# Reading a minibinder's interface with a GNAT acetyltransferase

The target, a GNAT family acetyltransferase from Bacillota, or possibly one domain of it: MEDNMESIHESKNKFYIGVNEDEPIGLLNYHIEKDNLVIEHVYVTKALRGQELGVKLVERAVTYARENKLKIISNCSYADKVLTENNVYQDVL

The starting minibinder, 64 residues long: NYYEKSVISEKADGLIRLIIRIFLKMRRTGEYYKLSKEERDTFFRIIEKWYKEGYLKRPPSLLQ

In silico complex, binder last:
Amino acid sequence: MEDNMESIHESKNKFYIGVNEDEPIGLLNYHIEKDNLVIEHVYVTKALRGQELGVKLVERAVTYARENKLKIISNCSYADKVLTENNVYQDVL
Amino acid sequence: NYYEKSVISEKADGLIRLIIRIFLKMRRTGEYYKLSKEERDTFFRIIEKWYKEGYLKRPPSLLQ
Repeated sequence: MEDNMESIHESKNKFYIGVNEDEPIGLLNYHIEKDNLVIEHVYVTKALRGQELGVKLVERAVTYARENKLKIISNCSYADKVLTENNVYQDVL
Repeated sequence: NYYEKSVISEKADGLIRLIIRIFLKMRRTGEYYKLSKEERDTFFRIIEKWYKEGYLKRPPSLLQ
């Protein structure tokens, strides 16, 4: 993991890149349900699409899940694709 | 790139550096001005914040 995870900020039920949580250039929304981190939505501003920022947001959620002994459920097709295309996330699925 | 090293602080992490590089490239190529006003303003504000936090050596209004 590169040094870029520290720039993804955590606020209540969000991981974001931006000036503040209300003006993100990248955002992952989630909620906790029992022992599951439920990913609701992944957003990346148009200017930055195609640079794997969405993957970095999903990876941040994976790190959080590992640290808190949670499993991940995705209600977001983008995140579901990221998580299922690689065996490296199997421990949180 | 020597220009990027001259304007991006060594304190910036990899993600901040990547996003600033994209900003600089878009300004240089003209692609920045093809973004909507809302997209430009959002992008400019975060670069300005990072300047104030010491991740850029110059204000974004002076970068090119």

The site spans three parts of the target: an N-terminal stretch with Asn4, Ser7 and Ile8, the strands and loops from Ile17 to Ile25, and a largely helical patch including Ala47, Leu48 and Leu53. The binder faces them with its second and third helices and nearby loops.

All structures and outcomes here are computed predictions, with no experiment behind them. Each candidate is made from the best design so far and compared with it, and its replacements carry forward only if it scores above that design.

## The loops and helices facing the site

What happens when G14M adds a long side chain to the loop before the binder's second helix? The candidate scores far below the starting design. Gly14 only grazes the target's Asp3 and Asn4, and with methionine there is no reliable prediction of how the binder sits. There may be too little room here for a long side chain.

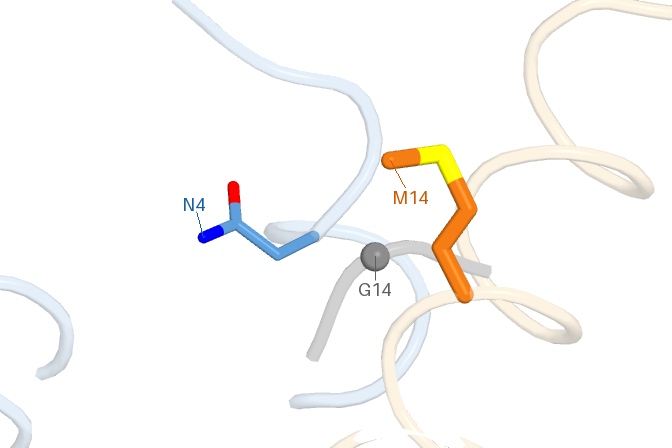
G14M laid onto the earlier design's pose, with the old side chain in gray, the new one in orange and the target's Asn4 in blue. Throughout, dashed lines are the polar contacts of just the one model drawn; the text follows the consensus of the predictions, so the two can differ.

How about L35F, in a binder loop, together with R45E, in the third helix? This pair scores below the start. Leu35 rests against the target's Ala47, and Arg45 forms a salt bridge with its Glu23, but the candidate cannot be placed with confidence. Repulsion between two glutamates is a plausible cause, though the bulkier ring could also contribute.

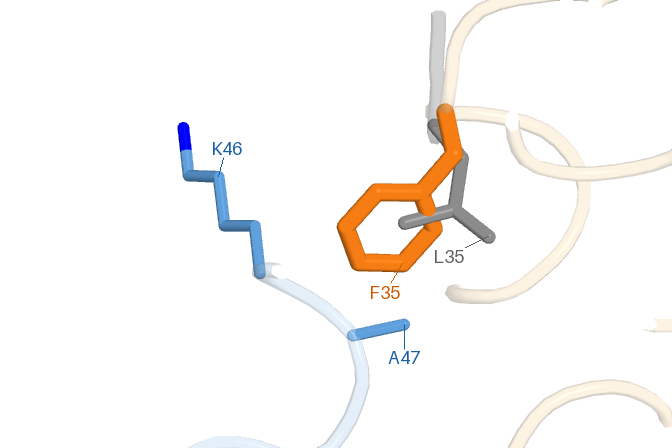
L35F beside the target's Lys46 and Ala47.

Suppose the second helix becomes more polar, through L18N and M26Y? The result falls below the starting design. Tyr26 keeps methionine's contact with the target's Ala47 and adds a hydrogen bond to its backbone. However, Asn18 gives up leucine's light touch on the target's Gln51 and Leu53, and the binder's Ile46 parts from the target's Ile17. The lost packing may outweigh the new bond.

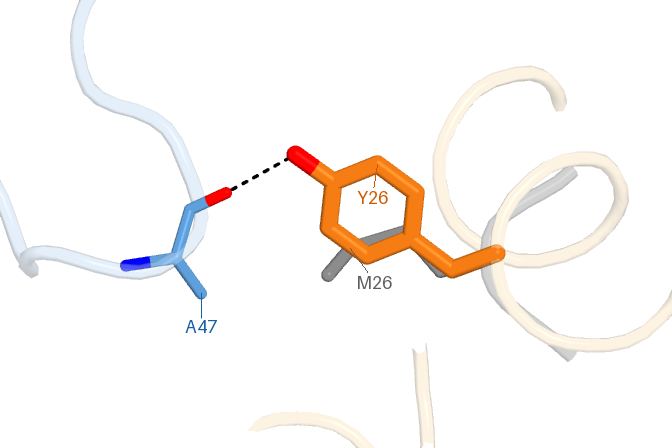
M26Y beside the target's Ala47.

What does D13S do in the loop before that helix? It scores above the start, making this the best design so far. Asp13 hydrogen-bonds to the target's Ser7, whereas Ser13 has no lasting partner, so the contacts do not explain the gain. Perhaps a small, neutral residue sits more comfortably beside the target's acidic N-terminal stretch.

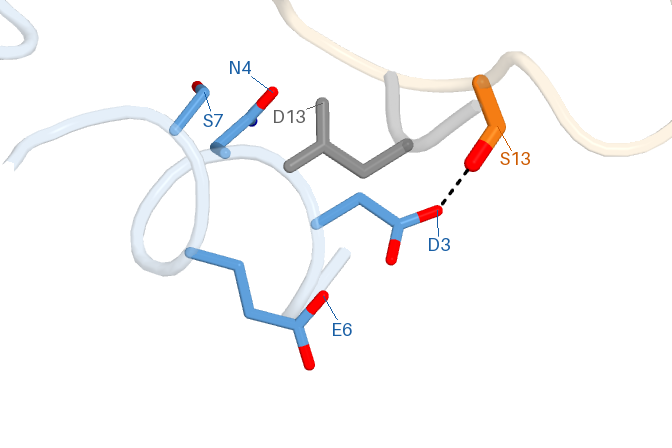
D13S with the target's Asp3, Asn4, Glu6 and Ser7.

With Ser13 carried forward, what comes of reversing a charge in the third helix through K49E? The candidate scores below the best design so far. Lys49 lies against the target's Val19, which glutamate hardly reaches. Lysine's longer run of methylene groups probably covers valine better, and another negative charge may be unwelcome near this acidic target loop.

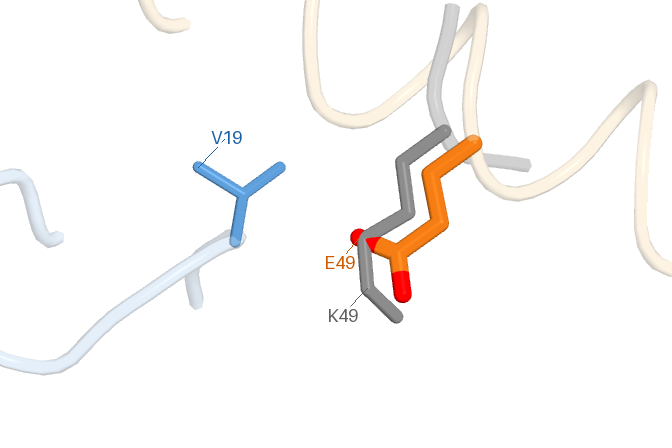
K49E beside the target's Val19.

How does the second helix respond to L15P? This replacement scores far below the best design so far. Leu15 nestles among the target's Asn4, Ile8, Ile17 and Leu53, and its backbone hydrogen-bonds to Asn4. With proline, no dependable arrangement emerges. Proline lacks both leucine's reach and a backbone amide hydrogen, so it could disturb packing and backbone alike.

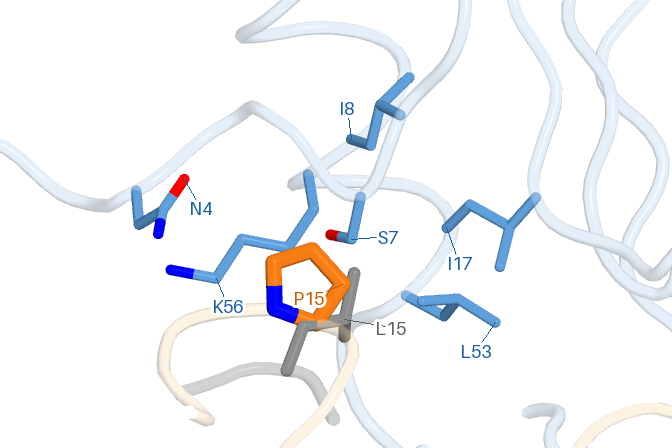
L15P among the target's Asn4, Ser7, Ile8, Ile17, Leu53 and Lys56.

## Around the target's helices and N-terminal stretch

What if L35E puts an acid in the binder's loop while E39R puts a base in its third helix? Together they score below the best design so far. Glu35 trades leucine's packing against the target's Ala47 for a hydrogen bond to its backbone, and the binder's Phe43 loses Ala47 too. Glu39 brushes the target's Thr45 and Lys46, whereas Arg39 lands near its Arg49. Lost nonpolar contact and like-charge repulsion are both reasonable suspects.

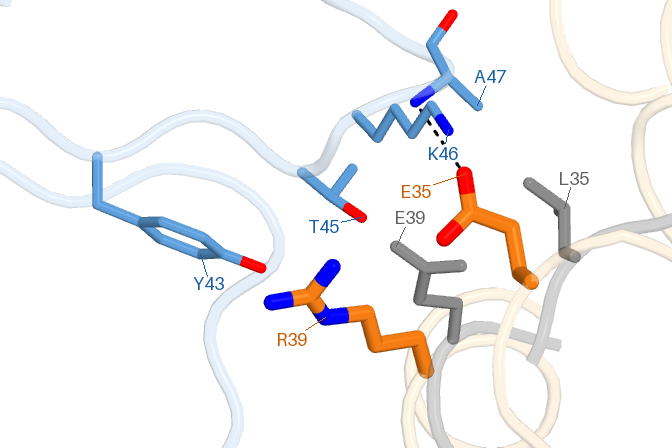
L35E and E39R with the target's Tyr43, Thr45, Lys46 and Ala47.

Back at binder position 13, how does S13R fare? It lands far below the serine version. Ser13 holds no steady contact, and with arginine the binder's placement becomes uncertain. A positive charge might seem suited to the nearby target acids, but the three residues seen here suggest that being small and neutral matters more.

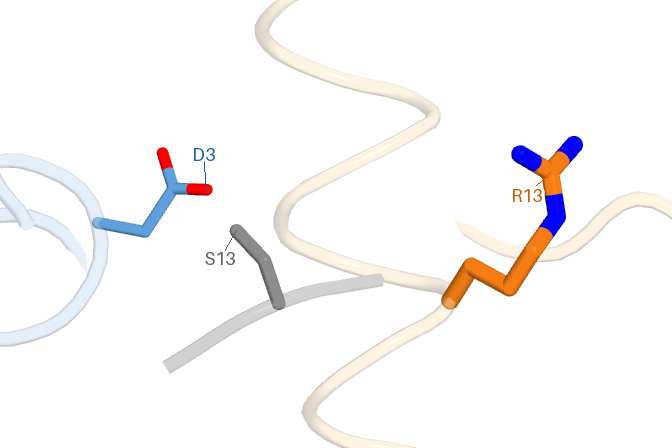
S13R laid onto the earlier design's pose, near the target's Asp3.

Does exchanging isomers in the second helix, I22L, make a difference? It does, scoring below the best design so far. Both side chains meet the target's Leu48 and Gln51, yet the binder's Phe43 loses the target's Ala47, and its Ile46 loses the target's Val19. Moving a branch point may shift how the neighboring helix is seated.

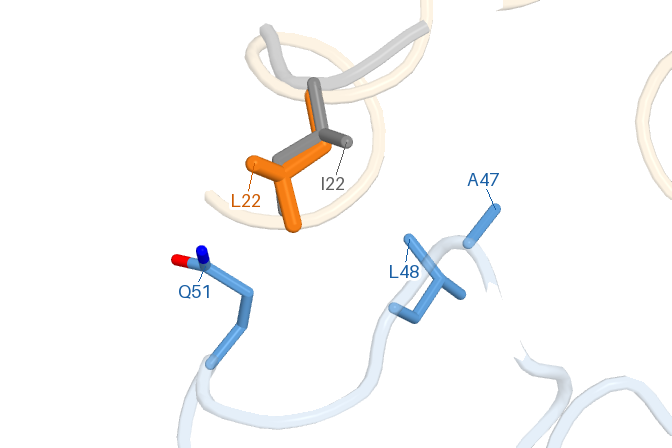
I22L with the target's Ala47, Leu48 and Gln51.

Where do K11H, in a binder loop, and F43V, in the third helix, leave the candidate? They put it below the best design so far. Neither residue at position 11 engages the target consistently. Phe43 reaches the target's Ala47 and Leu48, and valine loses both, although the binder's Phe23 now meets Leu48. Shortening residue 43 is the likelier cause, but it is not tested alone.

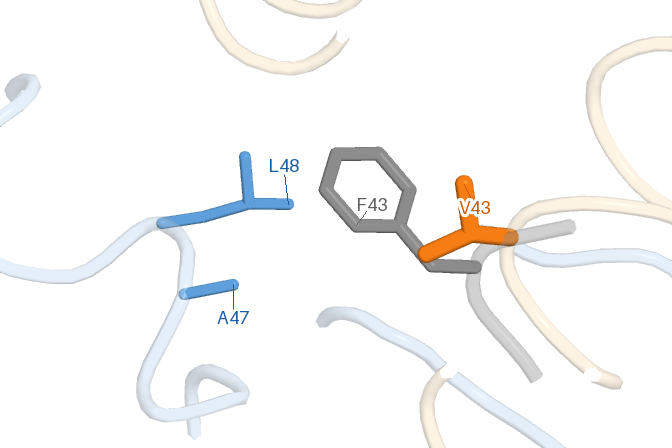
F43V beside the target's Ala47 and Leu48.

## The two helices across the target's strands and loops

What follows from L15I in the second helix and T42K in the third? The candidate scores about level with the best design so far, and neither replacement is kept. Ile15 retains the target's Ile8 and Leu53 and picks up Lys56, but loses Asn4 and Ile17. Thr42 only skims the target's Glu23, Pro24 and Ile25, while Lys42 leans on Glu23 and hydrogen-bonds to the Pro24 backbone. Gains and losses may cancel, or both may be small.

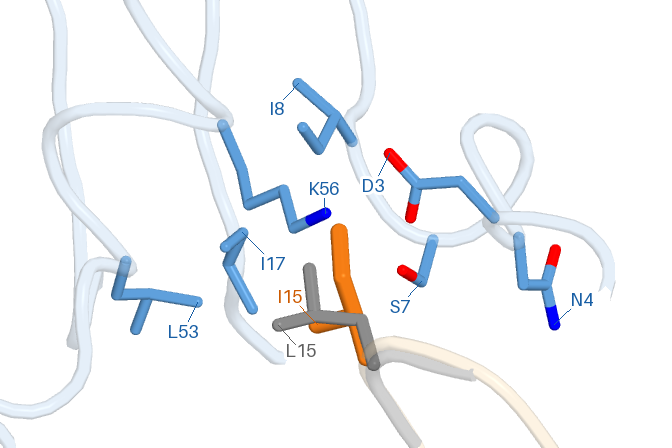
L15I among the target's Asp3, Asn4, Ser7, Ile8, Ile17, Leu53 and Lys56.

And T42V alone, which exchanges a hydroxyl for a methyl? The outcome is essentially a tie, so threonine stays. Valine makes fuller contact with the target's Glu23, to no evident benefit. The threonine hydroxyl appears dispensable.

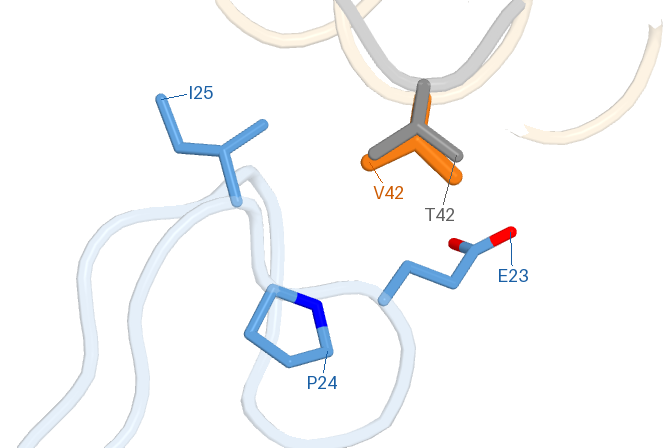
T42V with the target's Glu23, Pro24 and Ile25.

What about a tyrosine on each helix, with I22Y and R45Y? The pair scores far below the best design so far. It replaces both the isoleucine against the target's Leu48 and Gln51 and the arginine paired with its Glu23, and no trustworthy pose results. Crowding by a ring, loss of the salt bridge, or both could be responsible.

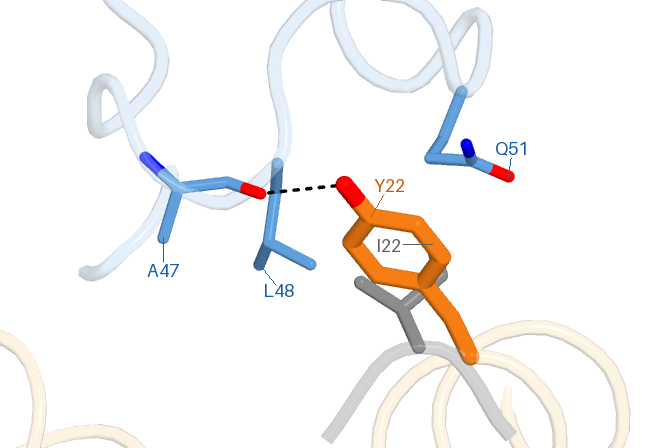
I22Y with the target's Ala47, Leu48 and Gln51.

How do G14P in the loop and F43M in the third helix combine? They score roughly even with the best design so far and are not carried forward. Like glycine, Pro14 just grazes the target's Asn4. Met43 keeps the target's Leu48 but not Ala47, while the binder's Ser13 gains a hydrogen bond to the target's Ser7, against which its Leu15 now rests. Position 14 apparently accepts a compact residue, at least in this pairing.

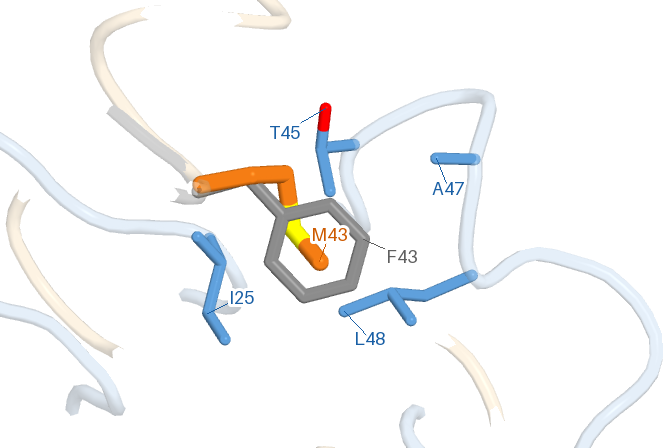
F43M with the target's Ile25, Thr45, Ala47 and Leu48.

What is the effect of I46T, a smaller, more polar residue in the third helix? It scores above the best design so far and takes its place. Ile46 covers the target's Gly18, Val19 and Ile25. Threonine keeps only Ile25, but the binder's Trp50 now settles against the target's Ile17. The shorter side chain may let its large neighbor approach the strand.

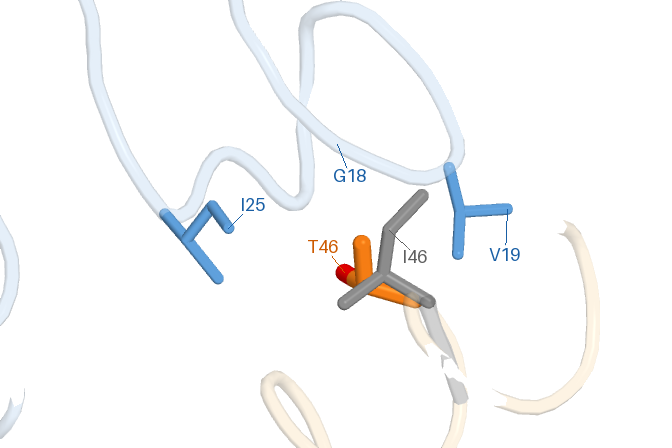
I46T with the target's Gly18, Val19 and Ile25.

With Thr46 in place, what do M26F in the second helix and T42A in the third bring? The candidate scores above the best design so far, and both replacements are kept. Phe26 sits against the target's Ala47, as methionine does, and Ala42 turns a glancing contact with the target's Glu23 into packing. The binder's Arg45 gains packing against the target's Val19 and Glu23, and its Thr46 reaches Gly18, though its Leu15 loses the target's Lys56. Alanine may let the third helix sit closer, but neither replacement can be credited alone.

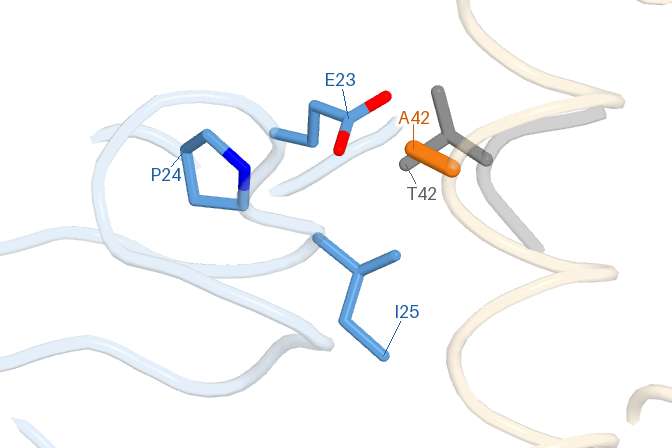
T42A with the target's Glu23, Pro24 and Ile25.

## The whole interface

The best design overall carries D13S, M26F, T42A and I46T. It scores far above the start, and its interface is predicted with confidence.

Its sequence: NYYEKSVISEKASGLIRLIIRIFLKFRRTGEYYKLSKEERDAFFRTIEKWYKEGYLKRPPSLLQ

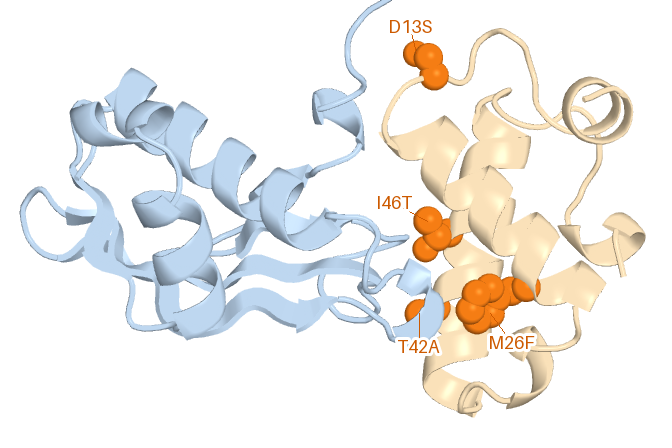
The final complex, with the target in pale blue, the binder in pale orange and the side chains that differ from the start as orange spheres.

So what does this target want from a binder? The predictions favor a nonpolar face on the second helix: Leu15 against the target's Ile8 and Leu53, Ile16 against its Ser7, Ile19 against its Ile25 and Leu48, and Ile22, in preference to leucine, against its Leu48 and Gln51. The binder's Phe26, Leu35 and Phe43 surround the target's Ala47 with sizeable hydrophobic side chains.

Along the third helix, they favor the small Thr46 and, at least alongside Phe26, Ala42. Longer side chains do the reaching: Arg45 pairs with the target's Glu23, Lys49 covers its Val19, and Trp50 meets its Ile17. In the binder's loop, position 13 does best small and neutral, and position 14 compact.

The predictions argue against arginine at binder position 13, methionine at 14, proline at 15 and glutamate at 49. Less certainly, because these replacements come in pairs, they also disfavor giving up Arg45 or Leu35, shortening Phe43 to valine, putting tyrosine at 22, or placing a positive charge near the target's Arg49.